The target is a DUF488 domain-containing protein from Pseudomonadota, and the sequence used here may represent just one domain of it. Its site consists largely of loops, with neighboring helices, and mixes many basic side chains with a few acidic and hydrophobic ones.

Target sequence: MTVFTIGYEGLDIDAFMSLLAEHGIETVVDIRELPLSRKPGFSKKALASVLNLSGLEYVHMVALGCPKLVRDRYQEDGNWKRYTDGFLKHLKTQKAAIDELSELAASSNCALLCYEADFNFCHRSMVANAVRDACGADVEHISATDAKTASPASLRLAFA

Starting binder, a 63-residue minibinder: NLKKELMEKVVEILKPYYEDYEDVKEAVEHSLTGISEDDISEALLDKQAEFLAKDLMKSVEHN

Co-folded model of the target and the binder:
Amino acid sequence: MTVFTIGYEGLDIDAFMSLLAEHGIETVVDIRELPLSRKPGFSKKALASVLNLSGLEYVHMVALGCPKLVRDRYQEDGNWKRYTDGFLKHLKTQKAAIDELSELAASSNCALLCYEADFNFCHRSMVANAVRDACGADVEHISATDAKTASPASLRLAFA
Amino acid sequence: NLKKELMEKVVEILKPYYEDYEDVKEAVEHSLTGISEDDISEALLDKQAEFLAKDLMKSVEHN
């Protein structure tokens, strides 16, 4: 089975929904601690509504959100190592939530939702890795360009 | 109480910026769970609300 991740940075709601459809997503698992956004359609209630109208499920797992303290420190110091250490420490206390997510991903094509376009600098990668470690799931990061890290070599292979 | 009054003021500042009042209310309640009544100043309540609202808006941008 595969657990997917997606960030909505740079996407409007229509583009977001199109990406979900392209990858056969059935459940969006919102792992934002605070599911608010100034971008239309991406706050909790509006997002759940548009997903449900399209036949998708919405689940908010606040326990898998990055704590405000960790996010605020990163905004101030730009220290990704400190961010990673802080979030992984939090995640160690969330085994029940990881197990719940792993069970959901076994019965539904799940996409983990956060803001950042780049999965390398988002807590969703660490959550996805925890699911892989718990149940052997493959991890796929959804990108609007389908170019994962924007590697020129990867792009040539995709078009070849 | 002062905590409830503070939360209500924070919600009022934030609600013009977001689509749904209940989402704002829920986020404010979550964010302020750890704040003690002892940390709230009645004399500075509006200033504290403004600071907390601004802080919360910044926090949700990278969430």
């Amino acid at each position: 089975m595969t657990v997917f991740t997606i960030g909505y940075e740079g996407l409007d709601i229509d583009a977001f929904m199109s990406l979900l459809a392209e990858h056969g997503i059935e459940t969006v698992v919102d792992i934002r601690e605070l599911p608010l956004s100034r971008k239309p359609g991406f706050s909790k209630k509006a997002l759940a509504s548009v997903l449900n109208l399209s036949g998708l499920e919405y689940v908010h797992m606040v326990a898998l959100g990055c704590p405000k303290l960790v996010r605020d420190r990163y905004q101030e110091d730009g220290n990704w190592k400190r961010y990673t250490d802080g979030f992984l420490k939090h995640l160690k206390t969330q085994k029940a939530a990881i197990d719940e997510l792993s069970e959901l991903a076994a019965s539904s094509n799940c996409a983990l939702l956060c803001y950042e376009a780049d999965f390398n600098f988002c807590h969703r990668s660490m959550v996805a890795n925890a699911v892989r470690d718990a149940c052997g799931a493959d991890v796929e990061h959804i990108s609007a360009t389908d170019a994962k890290t924007a590697s020129p070599a990867s792009l040539r292979l995709a078009f070849a | 109480n002062l905590k409830k009054e503070l939360m209500e003021k924070v919600v009022e500042i934030l609600k013009p910026y977001y689509e749904d009042y209940e989402d704002v209310k829920e986020a404010v309640e979550h964010s302020l769970t750890g704040i003690s009544e002892d940390d709230i100043s009645e004399a500075l309540l509006d200033k504290q609300a403004e600071f907390l609202a601004k802080d919360l808006m910044k926090s949700v941008e990278h969430n």

All structures and binding effects here are model predictions, and experiments could show otherwise.

The binder's first loop and second helix lie along the target's stretch from Glu33 to Lys45. Its third helix and tail reach target Lys68, Arg71 and Tyr115. Mutations are always in the binder.

The first trial changes Val60 to Ala and His62 to Lys. The valine rests against target Leu34 and Leu36, while the histidine only grazes Arg71, Gln75, Tyr115 and Glu116. Predicted affinity increases, and both mutations are carried forward. Ala60 keeps the Leu34 contact, and Lys62 settles against Tyr115. A long lysine chain may suit that aromatic ring, though either mutation could be responsible.

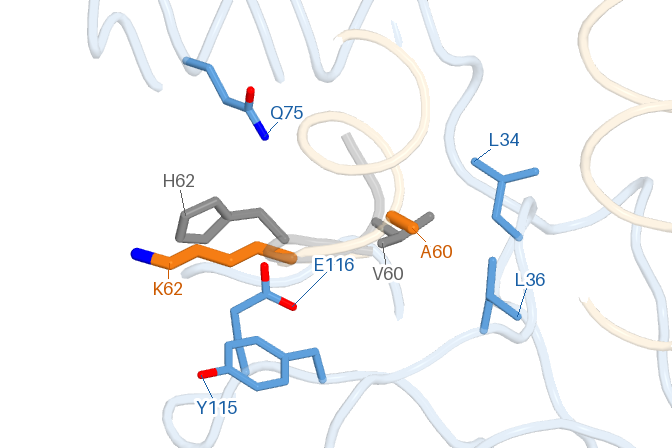
His62 to Lys and Val60 to Ala near target Leu34, Leu36 and Tyr115, with old side chains gray, new ones orange and target residues blue. In every panel, a dashed line is a polar contact in that particular model; the text counts only contacts that most of the models share.

Next come Tyr18 to Phe and Lys62 to Asn. The tyrosine lies across target Leu36, Ser37 and Arg38, and the lysine against Tyr115. Predicted affinity decreases sharply. Phe18 keeps the same partners, but Asn62 leaves Tyr115, and binder Ser59 loses part of its hold on target Lys68 and Arg71. A loosened tail is one explanation, though the missing hydroxyl may also matter.

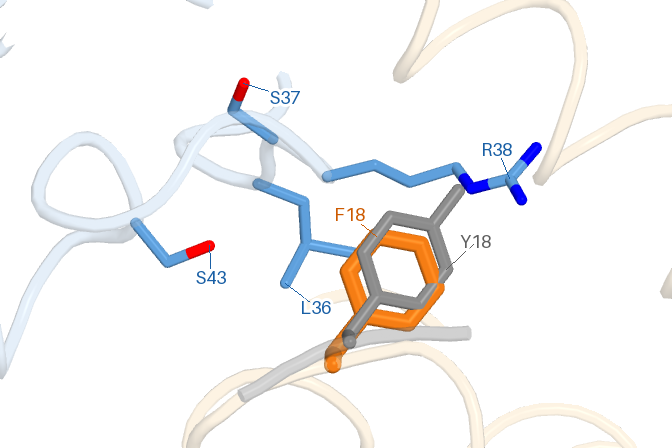
Tyr18 to Phe beside target Leu36, Ser37 and Arg38.

The third trial combines Tyr17 to Glu, Asp23 to Pro and Asn63 to Lys. Tyr17 skims target Arg38, Asp23 hydrogen-bonds to the backbone of Lys44 and Lys45, and Asn63 to that of Glu33, Leu34 and Tyr115. The result is a large decrease in predicted affinity. Glu17 forms a salt bridge with Arg38, but Pro23 makes no hydrogen bonds and Lys63 moves toward target Tyr74, Trp80 and Tyr83. One new ion pair probably cannot replace two sets of backbone bonds.

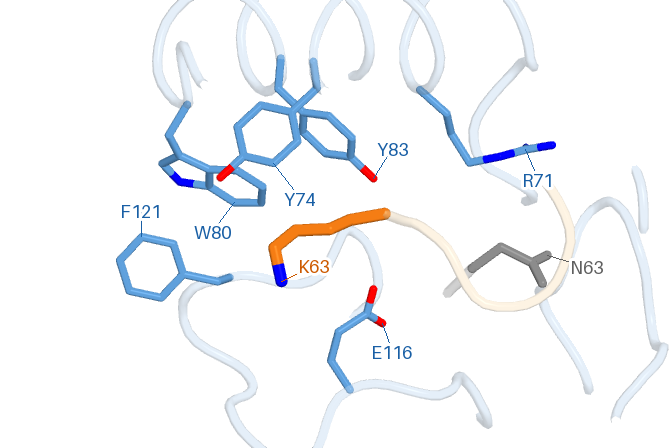
Asn63 to Lys, with the old binder laid onto the new pose, near target Arg71, Tyr74, Trp80 and Tyr83.

Tyr18 to Phe and Asp23 to Pro are then tried with Ala27 to Glu. Tyr18 and Ala27 both touch target Leu36, and Asp23 holds Lys44 and Lys45. Predicted affinity decreases steeply, and no reliable pose emerges. Contacts therefore offer no explanation, although a charge beside leucine and a proline in a helix are both plausible liabilities.

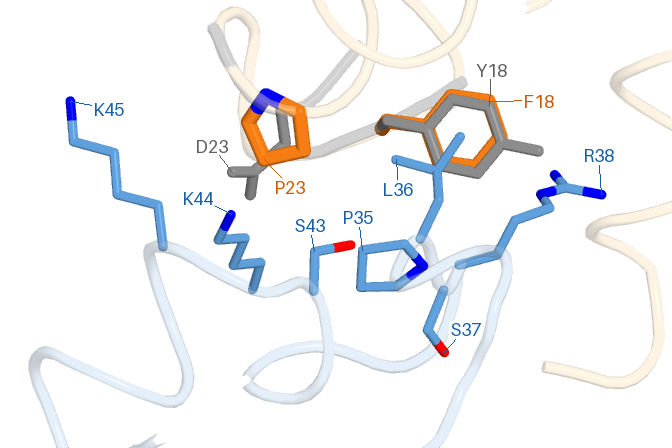
Asp23 to Pro and Tyr18 to Phe, with target Leu36, Arg38, Lys44 and Lys45.

The fifth trial makes Met57 to Leu, Lys58 to Glu and Ala60 to Val, at positions touching target Arg38, Gln75 and Leu34 respectively. Predicted affinity is essentially unchanged, and the mutations are not kept. Val60 regains Leu36 and binder Glu61 hydrogen-bonds to target Tyr8 and Ser37, while Leu57 and Glu58 largely let go. Gains and losses may cancel.

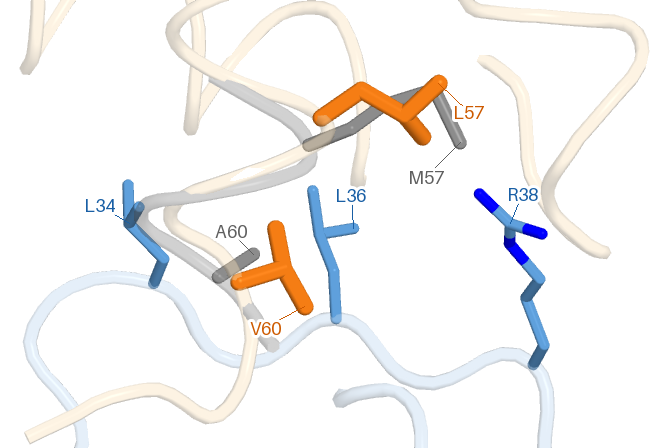
Ala60 to Val and Met57 to Leu near target Leu34, Leu36 and Arg38.

Tyr17 to Ile and Glu61 to Gln alter residues that merely brush target Arg38 and Tyr115, respectively. Predicted affinity decreases. Ile17 now packs against Arg38 and Gln61 remains peripheral, so the contacts do not account for the decline.

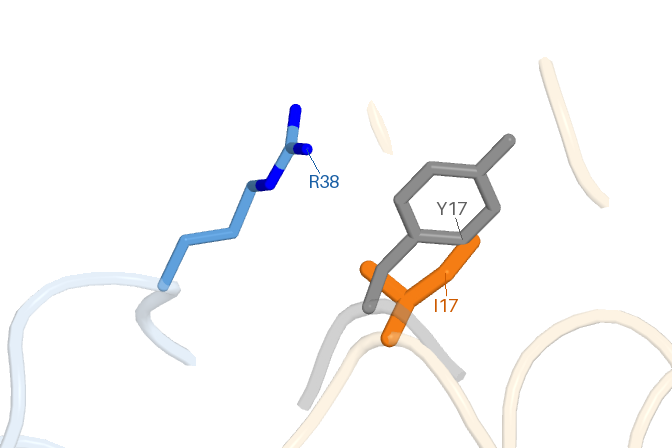
Tyr17 to Ile beside target Arg38.

The following trial pairs Tyr18 to Ser with Glu61 to Arg, replacing the ring over target Leu36, Ser37 and Arg38 and the acid near Tyr115. A large decrease in predicted affinity follows, with no dependable model of the complex. Serine probably covers too little of the loop, and arginine may be repelled by the basic surroundings.

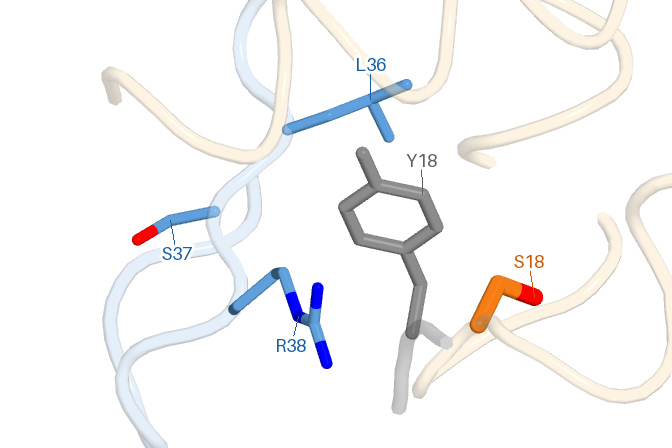
Tyr18 to Ser, with target Leu36, Ser37 and Arg38.

In the eighth trial, the mutations are Glu19 to Lys and Lys58 to Tyr. The glutamate leans on target Pro40 and hydrogen-bonds to the Gly41 backbone, while the lysine meets Gln75. Here predicted affinity decreases. Lys19 finds no lasting partner, and Tyr58 hardly reaches Gln75. Lysine's ammonium group cannot accept a hydrogen bond, which may explain its release from the loop.

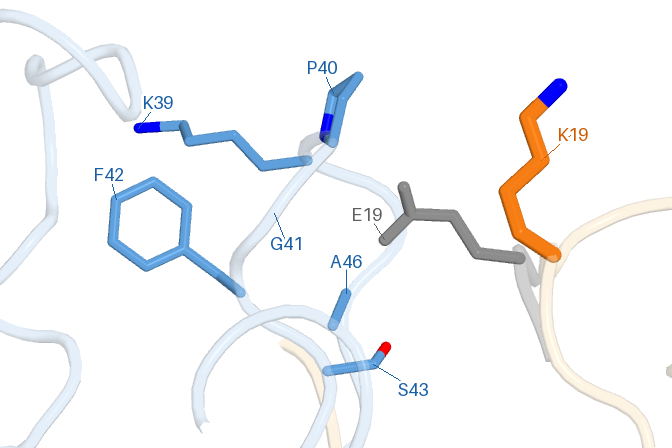
Glu19 to Lys near target Lys39, Pro40 and Gly41.

Tyr17 to Arg, Lys58 to Asp and Glu61 to Asp follow. Lys58 rests on target Gln75, while the other two lightly touch Arg38 and Tyr115. The combination decreases predicted affinity. Asp61 gains hydrogen bonds to target Tyr8, Ser37 and Arg38, but Arg17 puts positive charge beside Arg38, Asp58 disengages, and binder Ser59 loses Lys68 and Arg71. These costs apparently outweigh the new bonds.

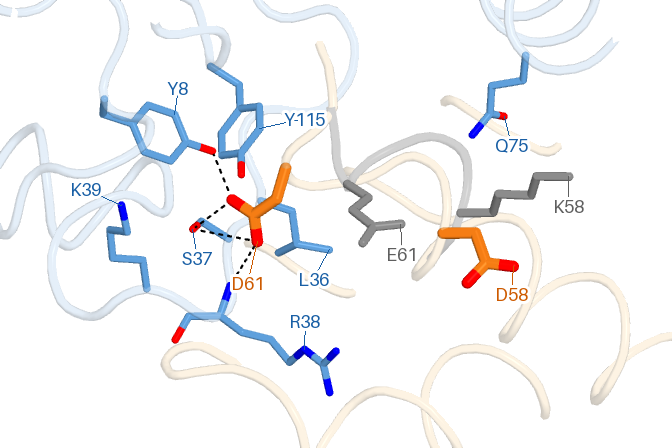
Glu61 to Asp and Lys58 to Asp, with target Tyr8, Ser37, Arg38 and Gln75.

The tenth trial introduces Asp20 to Glu, Ser59 to Arg and Asn63 to Asp. Asp20 touches target Lys45, Ser59 touches Lys68 and hydrogen-bonds to Arg71, and Asn63 ties the tail to the target's backbone. Predicted affinity decreases greatly. Arg59 pairs with target Glu33 but sits close to Lys68 and Arg71, Asp63 lacks the Tyr115 bond, and Glu20 makes little contact. Charge repulsion and a looser tail are likely contributors.

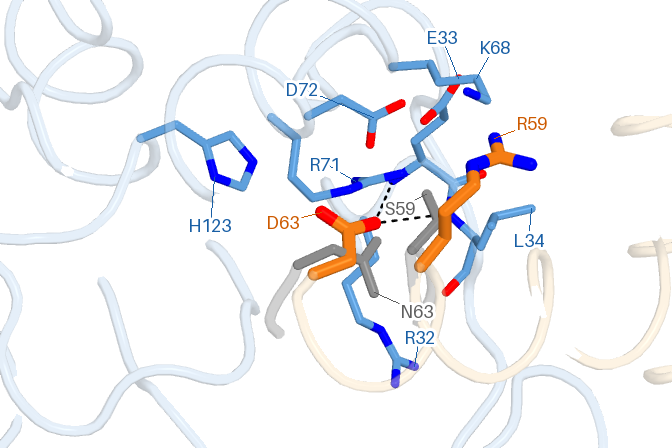
Asn63 to Asp and Ser59 to Arg among target Arg32, Glu33, Lys68 and Arg71.

Asp23 to Glu lengthens the acid bonded to the backbone of target Lys44 and Lys45, while Ala60 to Ser adds a hydroxyl beside Leu34. Together they bring a large decrease in predicted affinity. Glu23 retains only the Lys45 hydrogen bond, and binder Glu26 loses its salt bridge to Lys44. Ser60 lies against both target leucines. The longer acid may displace its neighbors, and a hydroxyl may be poorly satisfied among leucines.

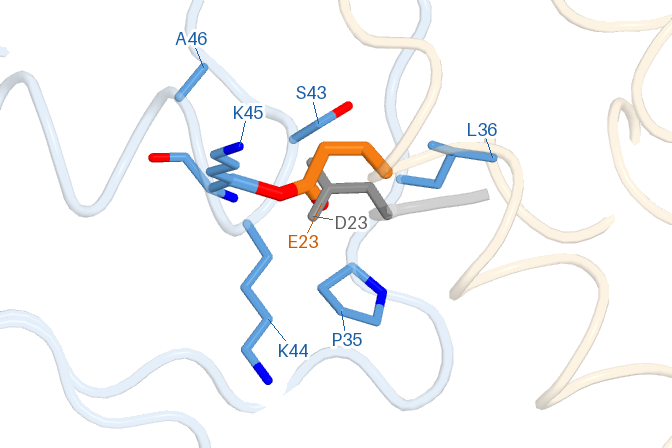
Asp23 to Glu beside target Ser43, Lys44 and Lys45.

The twelfth trial makes Glu19 to Pro, Asp20 to Glu and Glu26 to Phe. These acids engage target Pro40 and Gly41, Lys45, and Lys44 respectively. Predicted affinity decreases by a wide margin. Glu20 gains a salt bridge to Lys45 and Phe26 reaches target Pro35, His60 and Val62, but the Gly41 bond and Lys44 bridge vanish. Hydrophobic packing seems a poor exchange for these polar contacts.

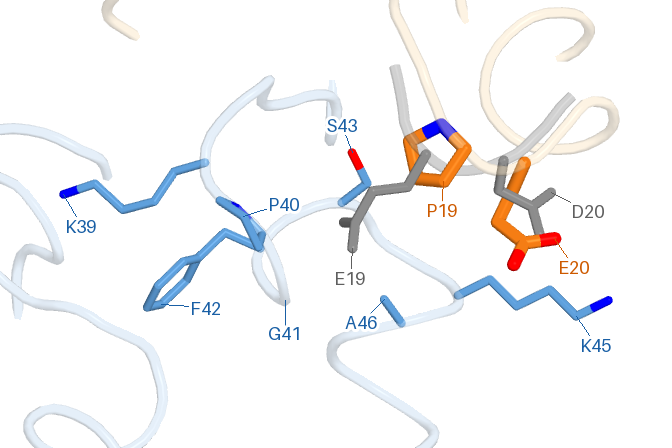
Glu19 to Pro and Asp20 to Glu near target Pro40, Gly41 and Lys45.

Tyr18 to Trp enlarges the ring on target Leu36, Ser37 and Arg38, and Ser59 to Pro replaces the serine bonded to Arg71. The pair greatly decreases predicted affinity. Trp18 loses Ser37, and Pro59 abandons Lys68 and Arg71. Proline lacks both a hydroxyl and a backbone NH, and may distort the third helix.

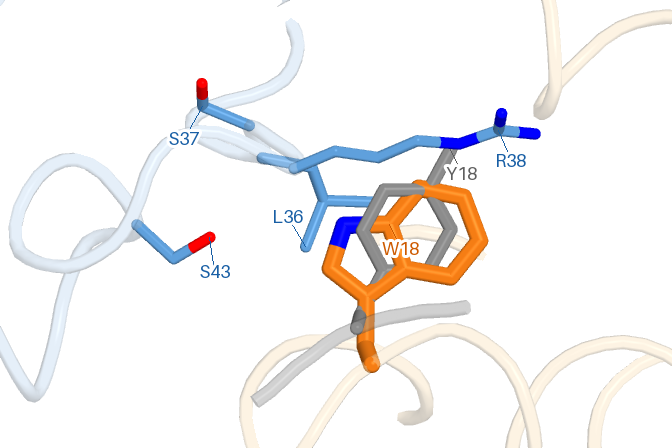
Tyr18 to Trp against target Leu36, Ser37 and Arg38.

Ala27 to Leu and Ser59 to Thr add bulk to small residues facing target Leu36 and the Lys68 and Arg71 pair, respectively. Predicted affinity decreases markedly, and the binder's placement becomes uncertain. Crowding at either position is possible, but there are no trustworthy contacts to confirm it.

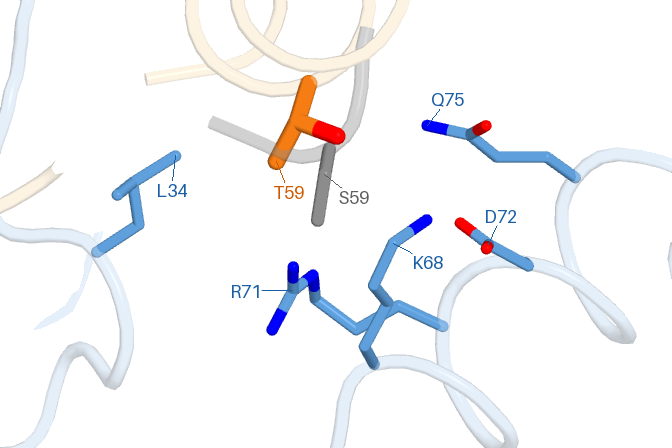
Ser59 to Thr, with target Leu34, Lys68 and Arg71.

Glu19 to Leu and Glu26 to Tyr replace the acids that bond to target Gly41 and Lys44. The outcome is a decrease in predicted affinity. Leu19 still touches Pro40, and Tyr26 lies against target Pro35, Lys44 and His60, but the hydrogen bond and salt bridge are gone. Again, packing appears not to compensate.

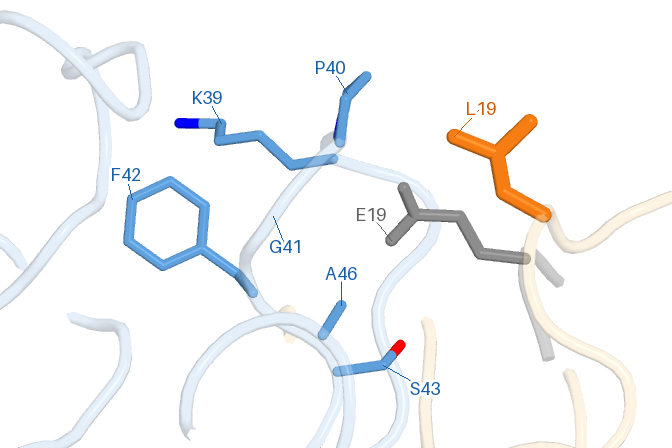
Glu19 to Leu near target Pro40 and Gly41.

The sixteenth trial brings Ser31 to Val, Gly34 to Gln and Lys58 to Arg. The serine just reaches target Leu34, the glycine has no steady partner, and the lysine rests on Gln75. Predicted affinity increases, making this the best design so far. Val31 packs against Leu34, and Gln34 hydrogen-bonds to target Glu33. Arg58, despite nearby Lys68, forms a salt bridge with Asp72 and a hydrogen bond with Gln75. Binder Glu61 also pairs with target Arg38. The gain probably comes from adding complementary contacts while preserving existing ones, though no single mutation can be credited.

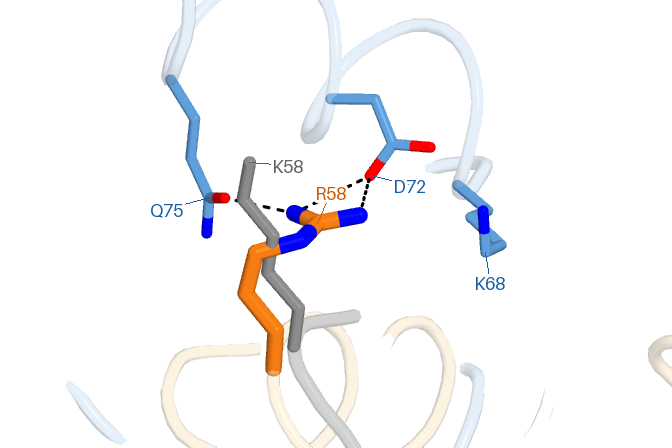
Lys58 to Arg among target Lys68, Asp72 and Gln75.

On that new background, Tyr21 to Glu and Glu29 to Asn change residues with no stable target contact. Predicted affinity stays about level, and neither is retained. The replacements also make no steady contact, which likely explains the indifference.

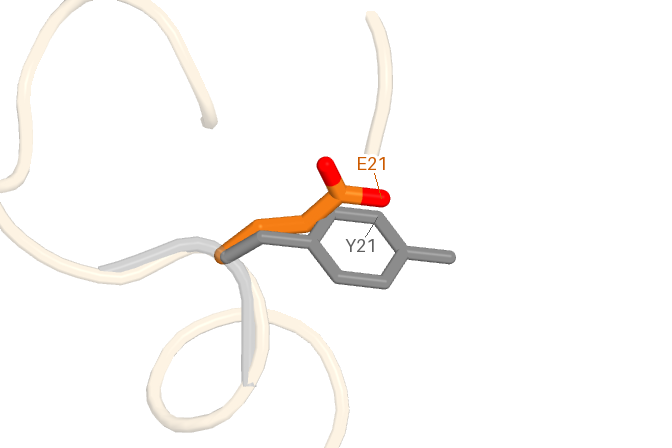
Tyr21 to Glu, with no target residue close enough to be drawn.

The best design overall carries Ser31 to Val, Gly34 to Gln, Lys58 to Arg, Val60 to Ala and His62 to Lys. Its predicted affinity is far above that of the start, and its interface is modelled with confidence.

Final binder: NLKKELMEKVVEILKPYYEDYEDVKEAVEHVLTQISEDDISEALLDKQAEFLAKDLMRSAEKN

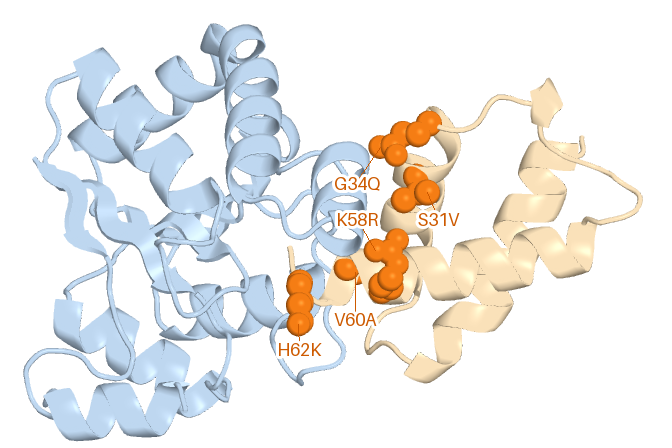
The final complex, with the target pale blue, the binder pale orange and side chains that differ from the start as orange spheres.

Since mutations came in groups, the preferences at individual positions are inferences. The predictions favor acids along the target's basic edge: binder Glu19 at the Gly41 backbone, and Asp23 and Glu26 at Lys44 and Lys45. Over the target's Leu34 to Arg38 loop, they favor Tyr18 and compact nonpolar residues at 27, 31 and 60, with Gln34 bonding to target Glu33. Toward the binder's end, they favor Arg58 for target Asp72 and Gln75, a small Ser59 for Arg71, Glu61 for Arg38, Lys62 against Tyr115, and Asn63 for backbone hydrogen bonds. They disfavor prolines in the contacting segments, extra bulk at 27 and 59, new positive charge beside target Arg38 or Arg71, and trading established polar bonds for hydrophobic contact.